Nanobody design against a bacterial HIT domain-containing protein

The target was a HIT domain-containing protein from Pseudomonadota, and its sequence may represent a single domain. The site combined strands, a stretch of helix and nearby loops.

Target sequence: MPPIHAVNTAADFALDPRLENDSALIENLPLCQLRKIYCDDVPWFLLVPRVQNISEITHLSPAQQIQLMSEIADVSARIQKEYTPDKMNIAALGNVVAQLHVHIIGRYHTDAAWPKPIWGIITPRPPA

Starting nanobody (VHH) sequence: QVQLQQSGGGLVQAGGSLRLSCAASGRDFSKYGVGWFRQAPGKEREFVGGIMGSGNFKTYADSVRGRFTISRDDAKATVYLQMNSLKPEDTAVYYCATDRRDYASISSSQYAIWGQGTQVTVSS

Numbering is sequential along each chain and follows no antibody scheme. The target's strands supplied Ala24 to Asn28, Leu34, Lys36 and Phe45, its helix supplied residues from Arg78 to Tyr83, and its loops supplied Tyr38 to Asp40 and Arg125 to Pro127. The starting binder met the helix and strands with CDR2, and the strands and loops with CDR3. Each design put substitutions into the current lead and was compared with it. All structures and outcomes here are computed predictions, and none was tested by experiment.

1. It would seem that S54G/A112P left predicted affinity far higher. Binder Ser54 had only grazed target Tyr83, whereas Gly54 and nearby Asn56 both gained hydrogen bonds from their backbones to target Glu82. Glycine's flexibility may have let CDR2 turn its amides toward this acidic residue. Binder position 112 had no steady contact before or after, but the two substitutions were never separated. Both were carried forward.

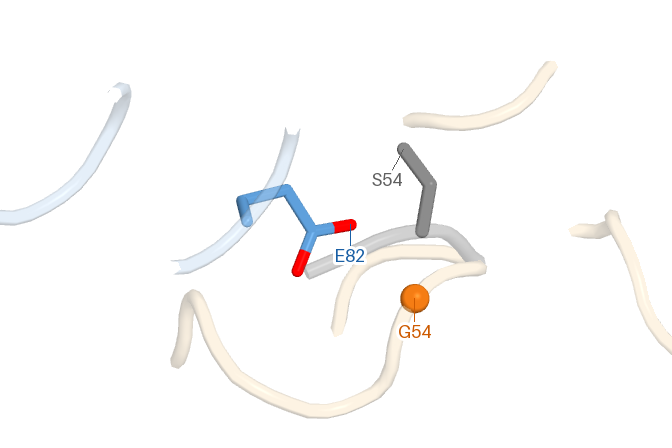
S54G near target Glu82, with the old binder laid onto the new pose, the old side chain in gray, the new residue in orange and the target in blue. Dashes in these pictures mark polar contacts in a single prediction; a bond that most other predictions lack is treated as absent in the text.

2. On a quick pass, N56S seemed to hurt predicted binding badly. Binder Asn56 had rested against target Lys81 while its backbone bonded to target Glu82. Serine kept that bond and added another to Glu82, but lost the Lys81 contact. The longer side chain's packing may have been worth more than the extra hydrogen bond. Asn56 stayed.

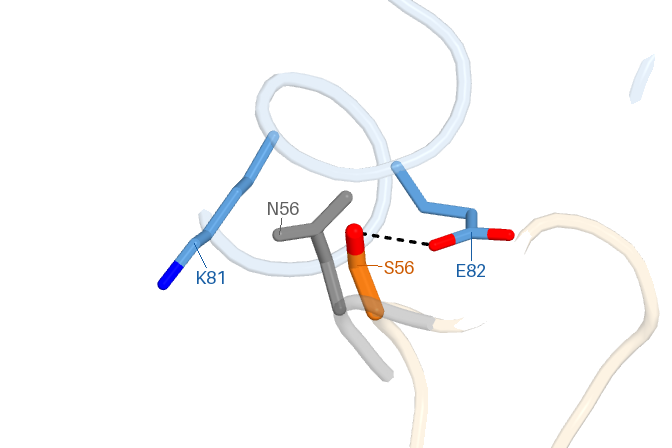
N56S beside target Lys81 and Glu82.

3. The modelled affinity conferred by R101W trailed that of the current lead by a wide margin. Binder Arg101 had only brushed target Tyr38 and Pro127. Tryptophan lay against target Arg125, and binder Phe57 gained contact with target Tyr83. These added contacts did not explain the loss, and Arg101 was retained.

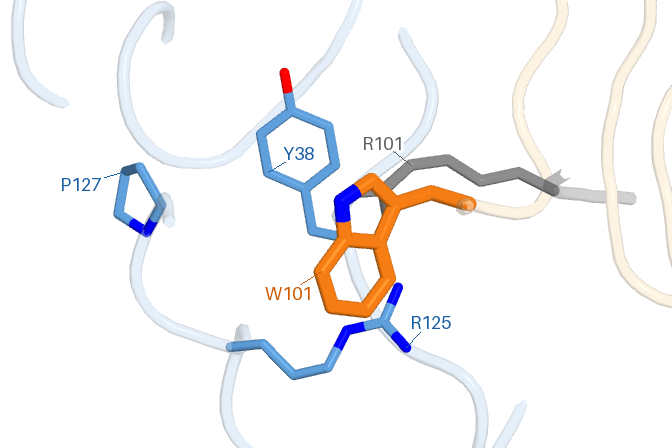
R101W with target Tyr38, Arg125 and Pro127.

4. In the D102N variant, the predicted interaction with the target was weakened. Binder Asp102 had hydrogen-bonded to target Tyr83, while asparagine bonded instead to target Asp40 and the Cys39 backbone. Binder Asn56 also lost its backbone bond to target Glu82. The new bonds apparently did not make up for the old ones or for the lost charge, and Asp102 stayed.

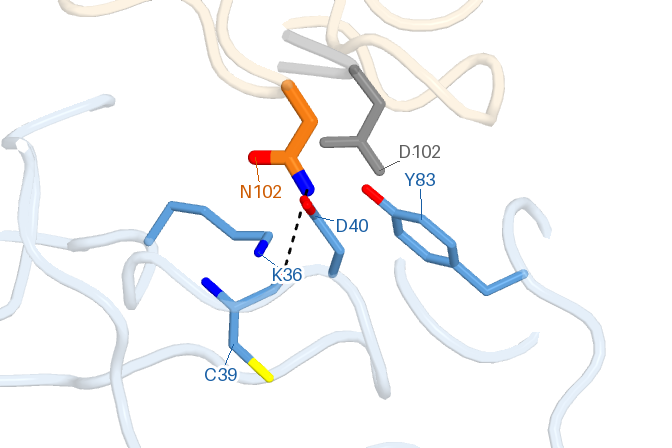
D102N among target Lys36, Cys39, Asp40 and Tyr83.

5. G53Y/G54V/F57S appeared to leave computed affinity far lower. In the current lead, binder Gly53 lightly touched target Glu82, the Gly54 and Phe57 backbones bonded to it, and the Phe57 ring sat against target Leu34, Arg78 and Glu82. The variant could not be placed reliably, so crowding at the glycines and loss of the ring were only possible explanations. It was dropped.

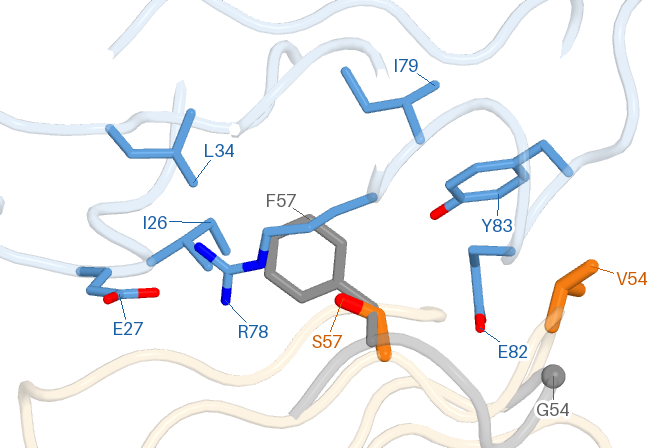
F57S and G54V, laid onto the earlier design's pose, near target Leu34, Arg78, Glu82 and Tyr83.

6. At first look, G54V/G55R/F57L seemed very damaging to predicted binding. All three original binder residues had bonded to target Glu82 through their backbones. Added side chains could have disturbed that turn, and leucine lacks a flat aromatic face. With the variant's pose uncertain, no single cause could be identified, and the current lead stood.

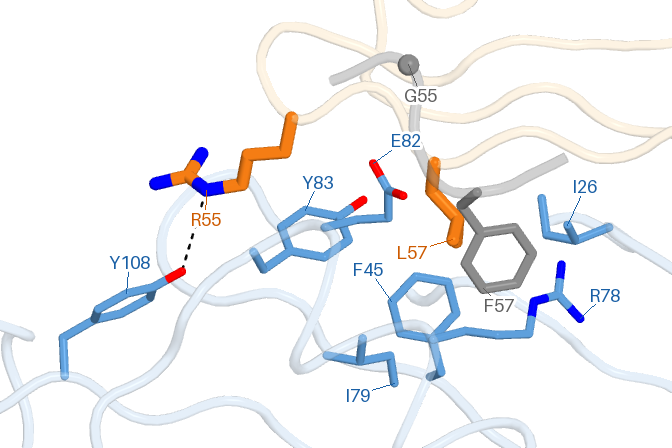
F57L and G55R with target residues including Ile26, Phe45, Arg78 and Glu82.

7. The affinity predicted for F57Y fell far short of the current lead's. Tyrosine kept the ring contacts with target Leu34, Arg78 and Glu82 and added a hydrogen bond to Arg78. However, the backbone bond to Glu82 disappeared, as did the packing of binder Ile106 against target Ile26. Accommodating the hydroxyl may have shifted the binder enough to affect both loops. Phe57 stayed.

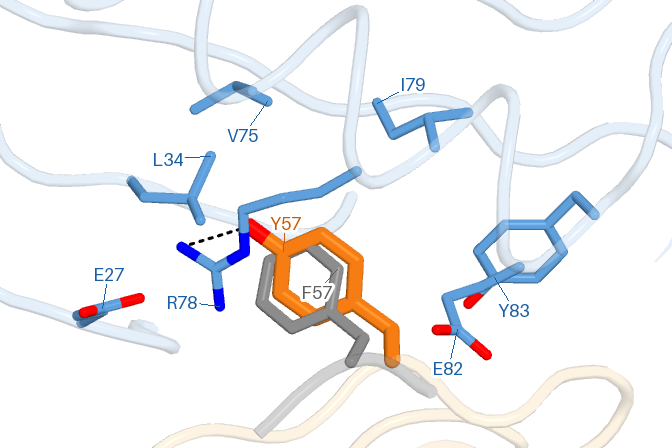
F57Y among target residues including Leu34, Arg78, Ile79 and Glu82.

8. In the F57L/R101M/Y103H variant, the modelled interaction was greatly weakened. Binder Phe57 had spanned target Leu34 and the helix, binder Tyr103 had covered target Ala24, Ile26, Lys36 and Tyr38, and binder Arg101 had made only glancing contact. Shrinking both aromatic residues plausibly cost packing, but no dependable pose emerged to show this. None of the three substitutions was kept.

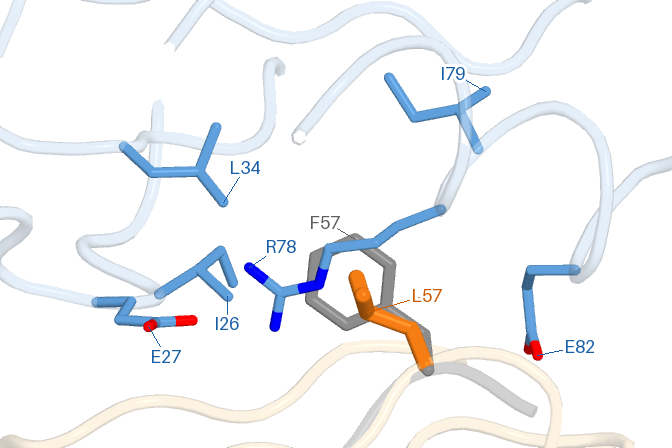
F57L, laid onto the earlier design's pose, near target Leu34, Arg78 and Glu82.

9. It would seem that S107E left predicted affinity higher. Binder Ser107 had scarcely reached target Leu25, whereas glutamate packed against it. No salt bridge appeared, so the benefit may have come from the longer side chain laying its methylene groups on the leucine. Glu107 joined Gly54 and Pro112 in the current lead.

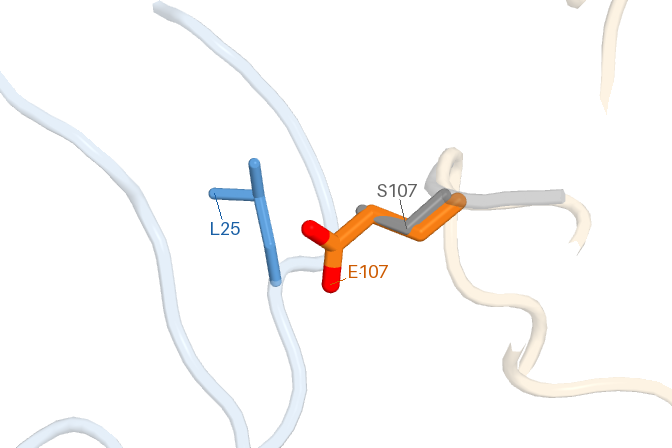
S107E beside target Leu25.

10. In brief, D28G/N56D/K58T seemed to hurt predicted binding. Binder position 28 had no steady contact either way, and Thr58 kept the backbone bond to target Arg78. Binder Asp56 lost the target Lys81 contact and put a negative charge near target Glu82, which lost its bonds to binder Gly54 and Phe57. Repulsion was a plausible cause, though it was not isolated. The design was set aside.

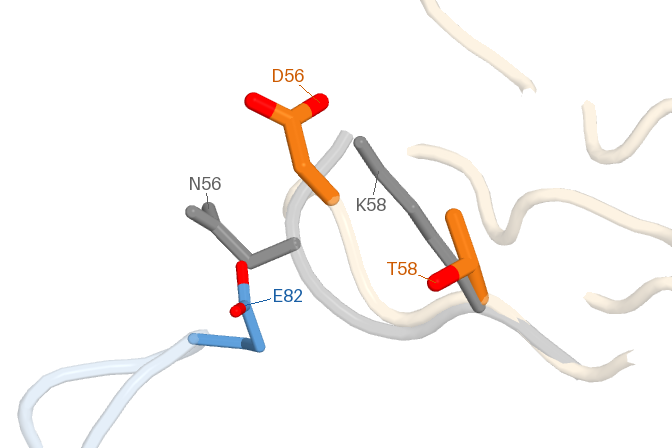
N56D and K58T with target Glu82, the old binder laid onto the new pose.

11. The computed affinity conferred by I106P lagged far behind that of the current lead. Binder Ile106 had paired backbone to backbone with target Leu25 and packed along Leu25, Ile26 and Glu27. Proline, which has no amide hydrogen to donate, lost the pairing and the Glu27 contact, and CDR2 lost some of its hold on the helix. Disrupted pairing with the strand probably contributed, and Ile106 stayed.

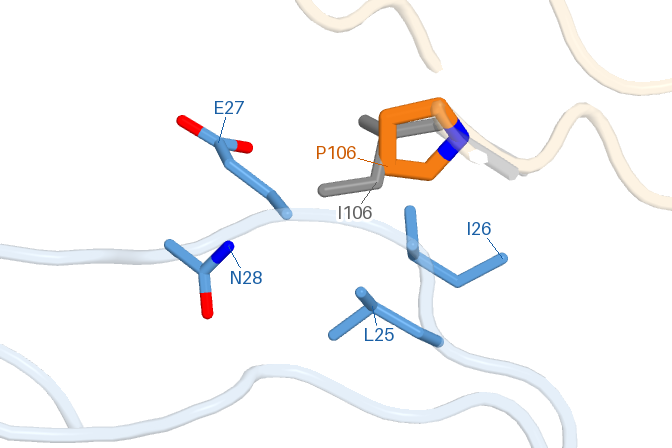
I106P along target Leu25, Ile26, Glu27 and Asn28.

12. In the G54L variant, the predicted interaction was weakened. Leucine only skimmed target Tyr83, and the backbone bonds from binder positions 54 and 56 to target Glu82 were lost. Binder Met52 and Phe57 found other packing, apparently without compensating. This resembled the starting arrangement with serine, suggesting that the turn worked best with no side chain here. Gly54 was retained.

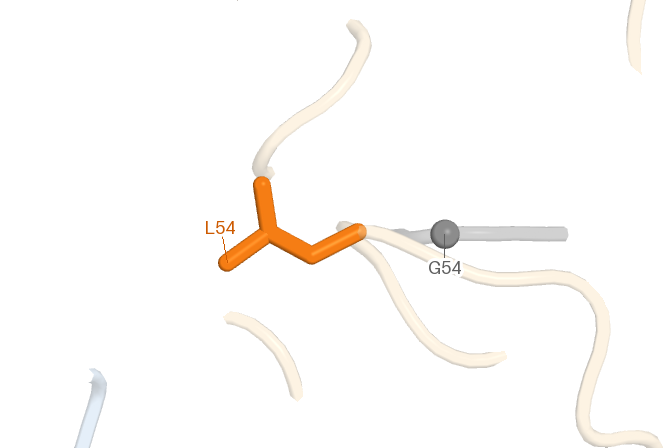
G54L, with the old binder laid onto the new pose and no target residue close enough to draw.

13. G53A/G54Y/Y103Q appeared to leave modelled affinity lower. Both binder glycines had bonded to target Glu82 in the current lead, and neither replacement held a steady contact. Binder Gln103 still lay against target Ala24 and Lys36, but exchanged Ile26 for Tyr38. The result fitted a need for a compact CDR2 turn, although losing the aromatic ring may also have mattered. Nothing was carried forward.

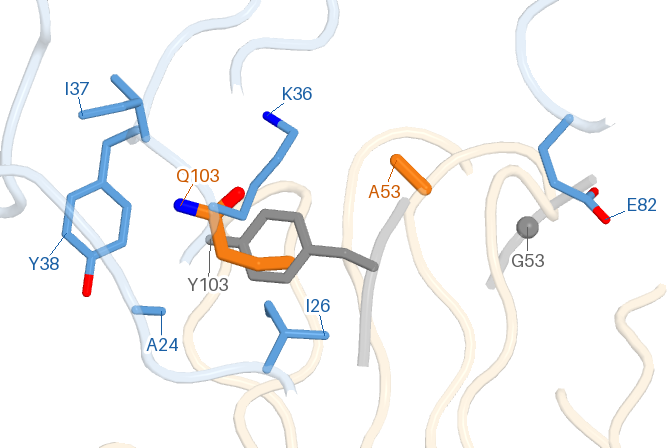
Y103Q and G53A with target Ala24, Ile26, Lys36, Tyr38 and Glu82.

14. On a quick pass, Y32R/K58T/D99T seemed to help predicted binding. Binder positions 32 and 99 had no steady target contact before or after, and Thr58 preserved the backbone bond to target Arg78. Elsewhere, binder Arg101 gained a hydrogen bond to the target Arg125 backbone, and binder Asp102 formed a salt bridge with target Lys36. Binder Ile106 switched its backbone pairing from target Leu25 to Ile26, while binder Met52 left target Glu82. The substitutions may have reshaped CDR3 indirectly, but none could be credited alone. All three entered the current lead.

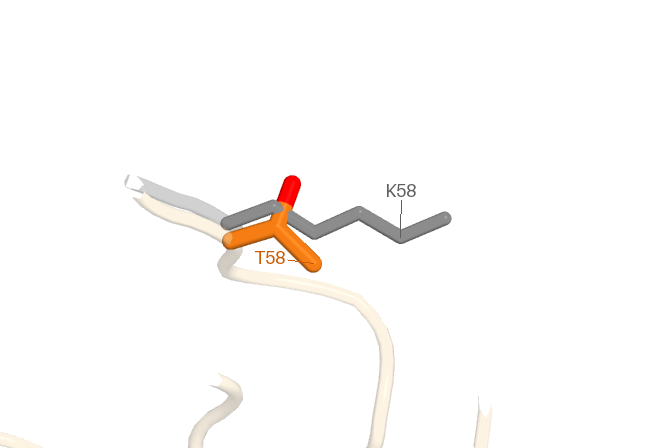
K58T, with no target residue close enough to draw.

15. The affinity expected from S105W was far below that of the current lead. Binder Ser105 had hydrogen-bonded to the target Leu25 backbone. Tryptophan instead lay against target Ala24 and Tyr38 and bonded to the latter, while binder Gly54 and Gly55 lost their bonds to target Glu82. The bulky ring may have levered the binder out of position. Ser105 stayed.

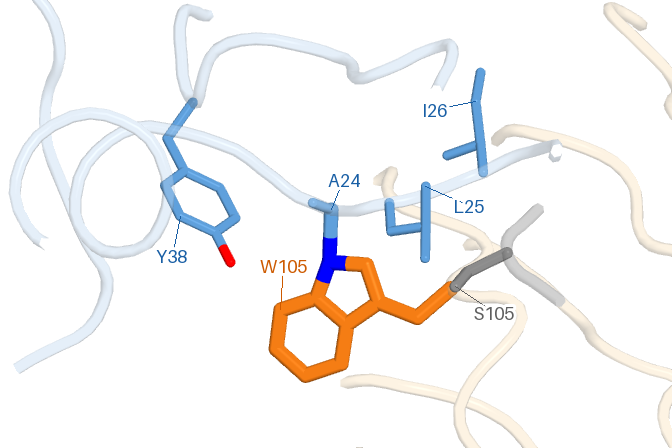
S105W with target Ala24, Leu25, Ile26 and Tyr38.

16. In the A104F variant, the predicted interaction was preserved at about the same strength. Phenylalanine packed against target Ile26, which alanine had hardly touched. Binder Met52 regained target Glu82, but binder Phe57 lost target Leu34, so gains and losses may have cancelled. The current lead kept Ala104.

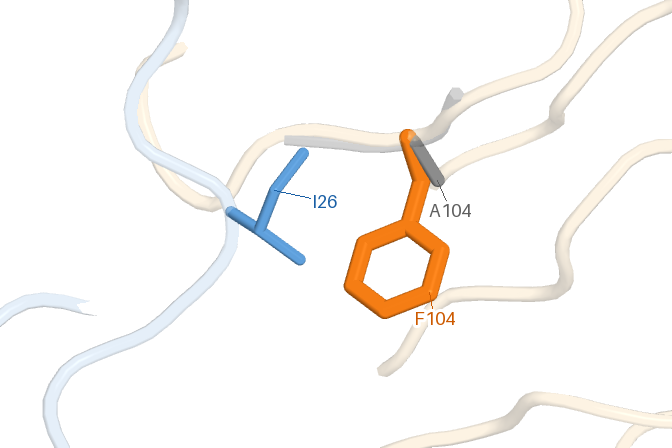
A104F beside target Ile26.

17. It would seem that G54R/G55F/I106Q left predicted affinity lower. Both binder glycines had made backbone bonds to target Glu82, which gave way to a light touch from Arg54 and packing from Phe55. Binder Gln106 moved its backbone pairing from target Ile26 to Leu25 and traded Glu27 packing for a hydrogen bond to Asn28. A new salt bridge between binder Arg101 and target Asp40 did not rescue the design. The altered CDR2 turn was a likely but unproven cause, and the substitutions were dropped.

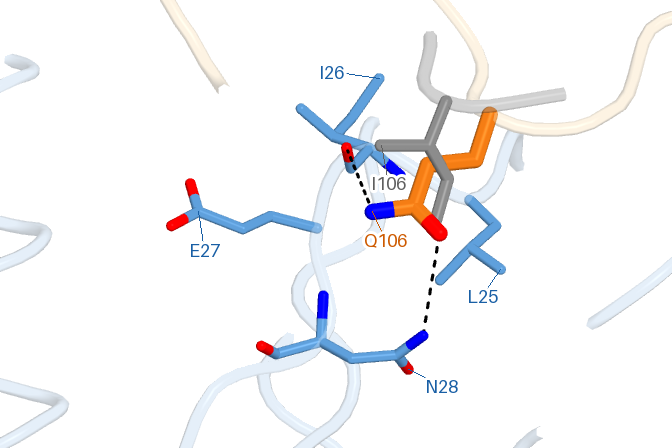
I106Q along target Leu25, Ile26, Glu27 and Asn28.

The best design overall was design 14, carrying Y32R/S54G/K58T/D99T/S107E/A112P. It was predicted to bind far better than the starting nanobody, and its interface was modelled with confidence.

Final sequence: QVQLQQSGGGLVQAGGSLRLSCAASGRDFSKRGVGWFRQAPGKEREFVGGIMGGGNFTTYADSVRGRFTISRDDAKATVYLQMNSLKPEDTAVYYCATTRRDYASIESSQYPIWGQGTQVTVSS

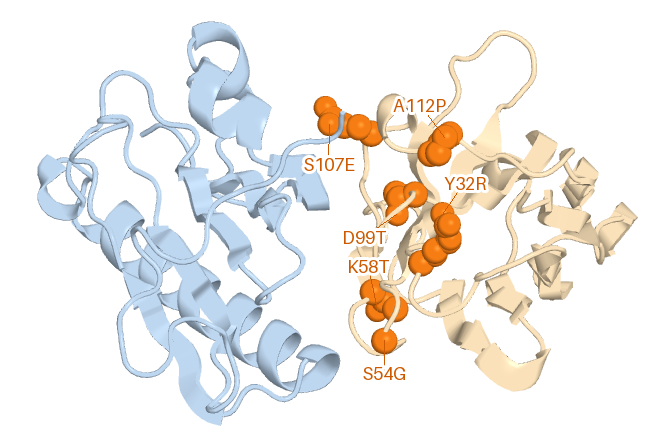
The final complex, with the target in pale blue, the binder in pale orange and the side chains that differ from the start as orange spheres.

At the target's helix, the predictions favored a compact CDR2 turn that offered the backbone of binder residues 54 to 57 to target Glu82. Glycine was preferred at binder position 54, and perhaps at 53 and 55, which were changed only in combination. Asparagine suited binder position 56, against target Lys81, and phenylalanine suited 57, against target Leu34 and Arg78. Binder position 58 contributed through its backbone with either lysine or threonine.

At the strands and loops, the predictions favored binder Arg101 reaching the target Arg125 backbone, an acidic Asp102 facing target Lys36, and Tyr103 covering the adjacent surface. Along target Leu25 to Glu27, they favored a small hydroxyl side chain at binder position 105, a hydrophobic residue with a free backbone amide at 106, and the reach of glutamate at 107. Binder position 104 tolerated an aromatic ring without gain.

The predictions argued against bulk in the binder's glycine turn or at 105, tryptophan at 101, tyrosine at 57, proline at 106, and serine or probably an acid at 56. New side-chain contacts generally failed to improve predicted binding when they came at the expense of the backbone hydrogen bonds to target Glu82 or to the strand.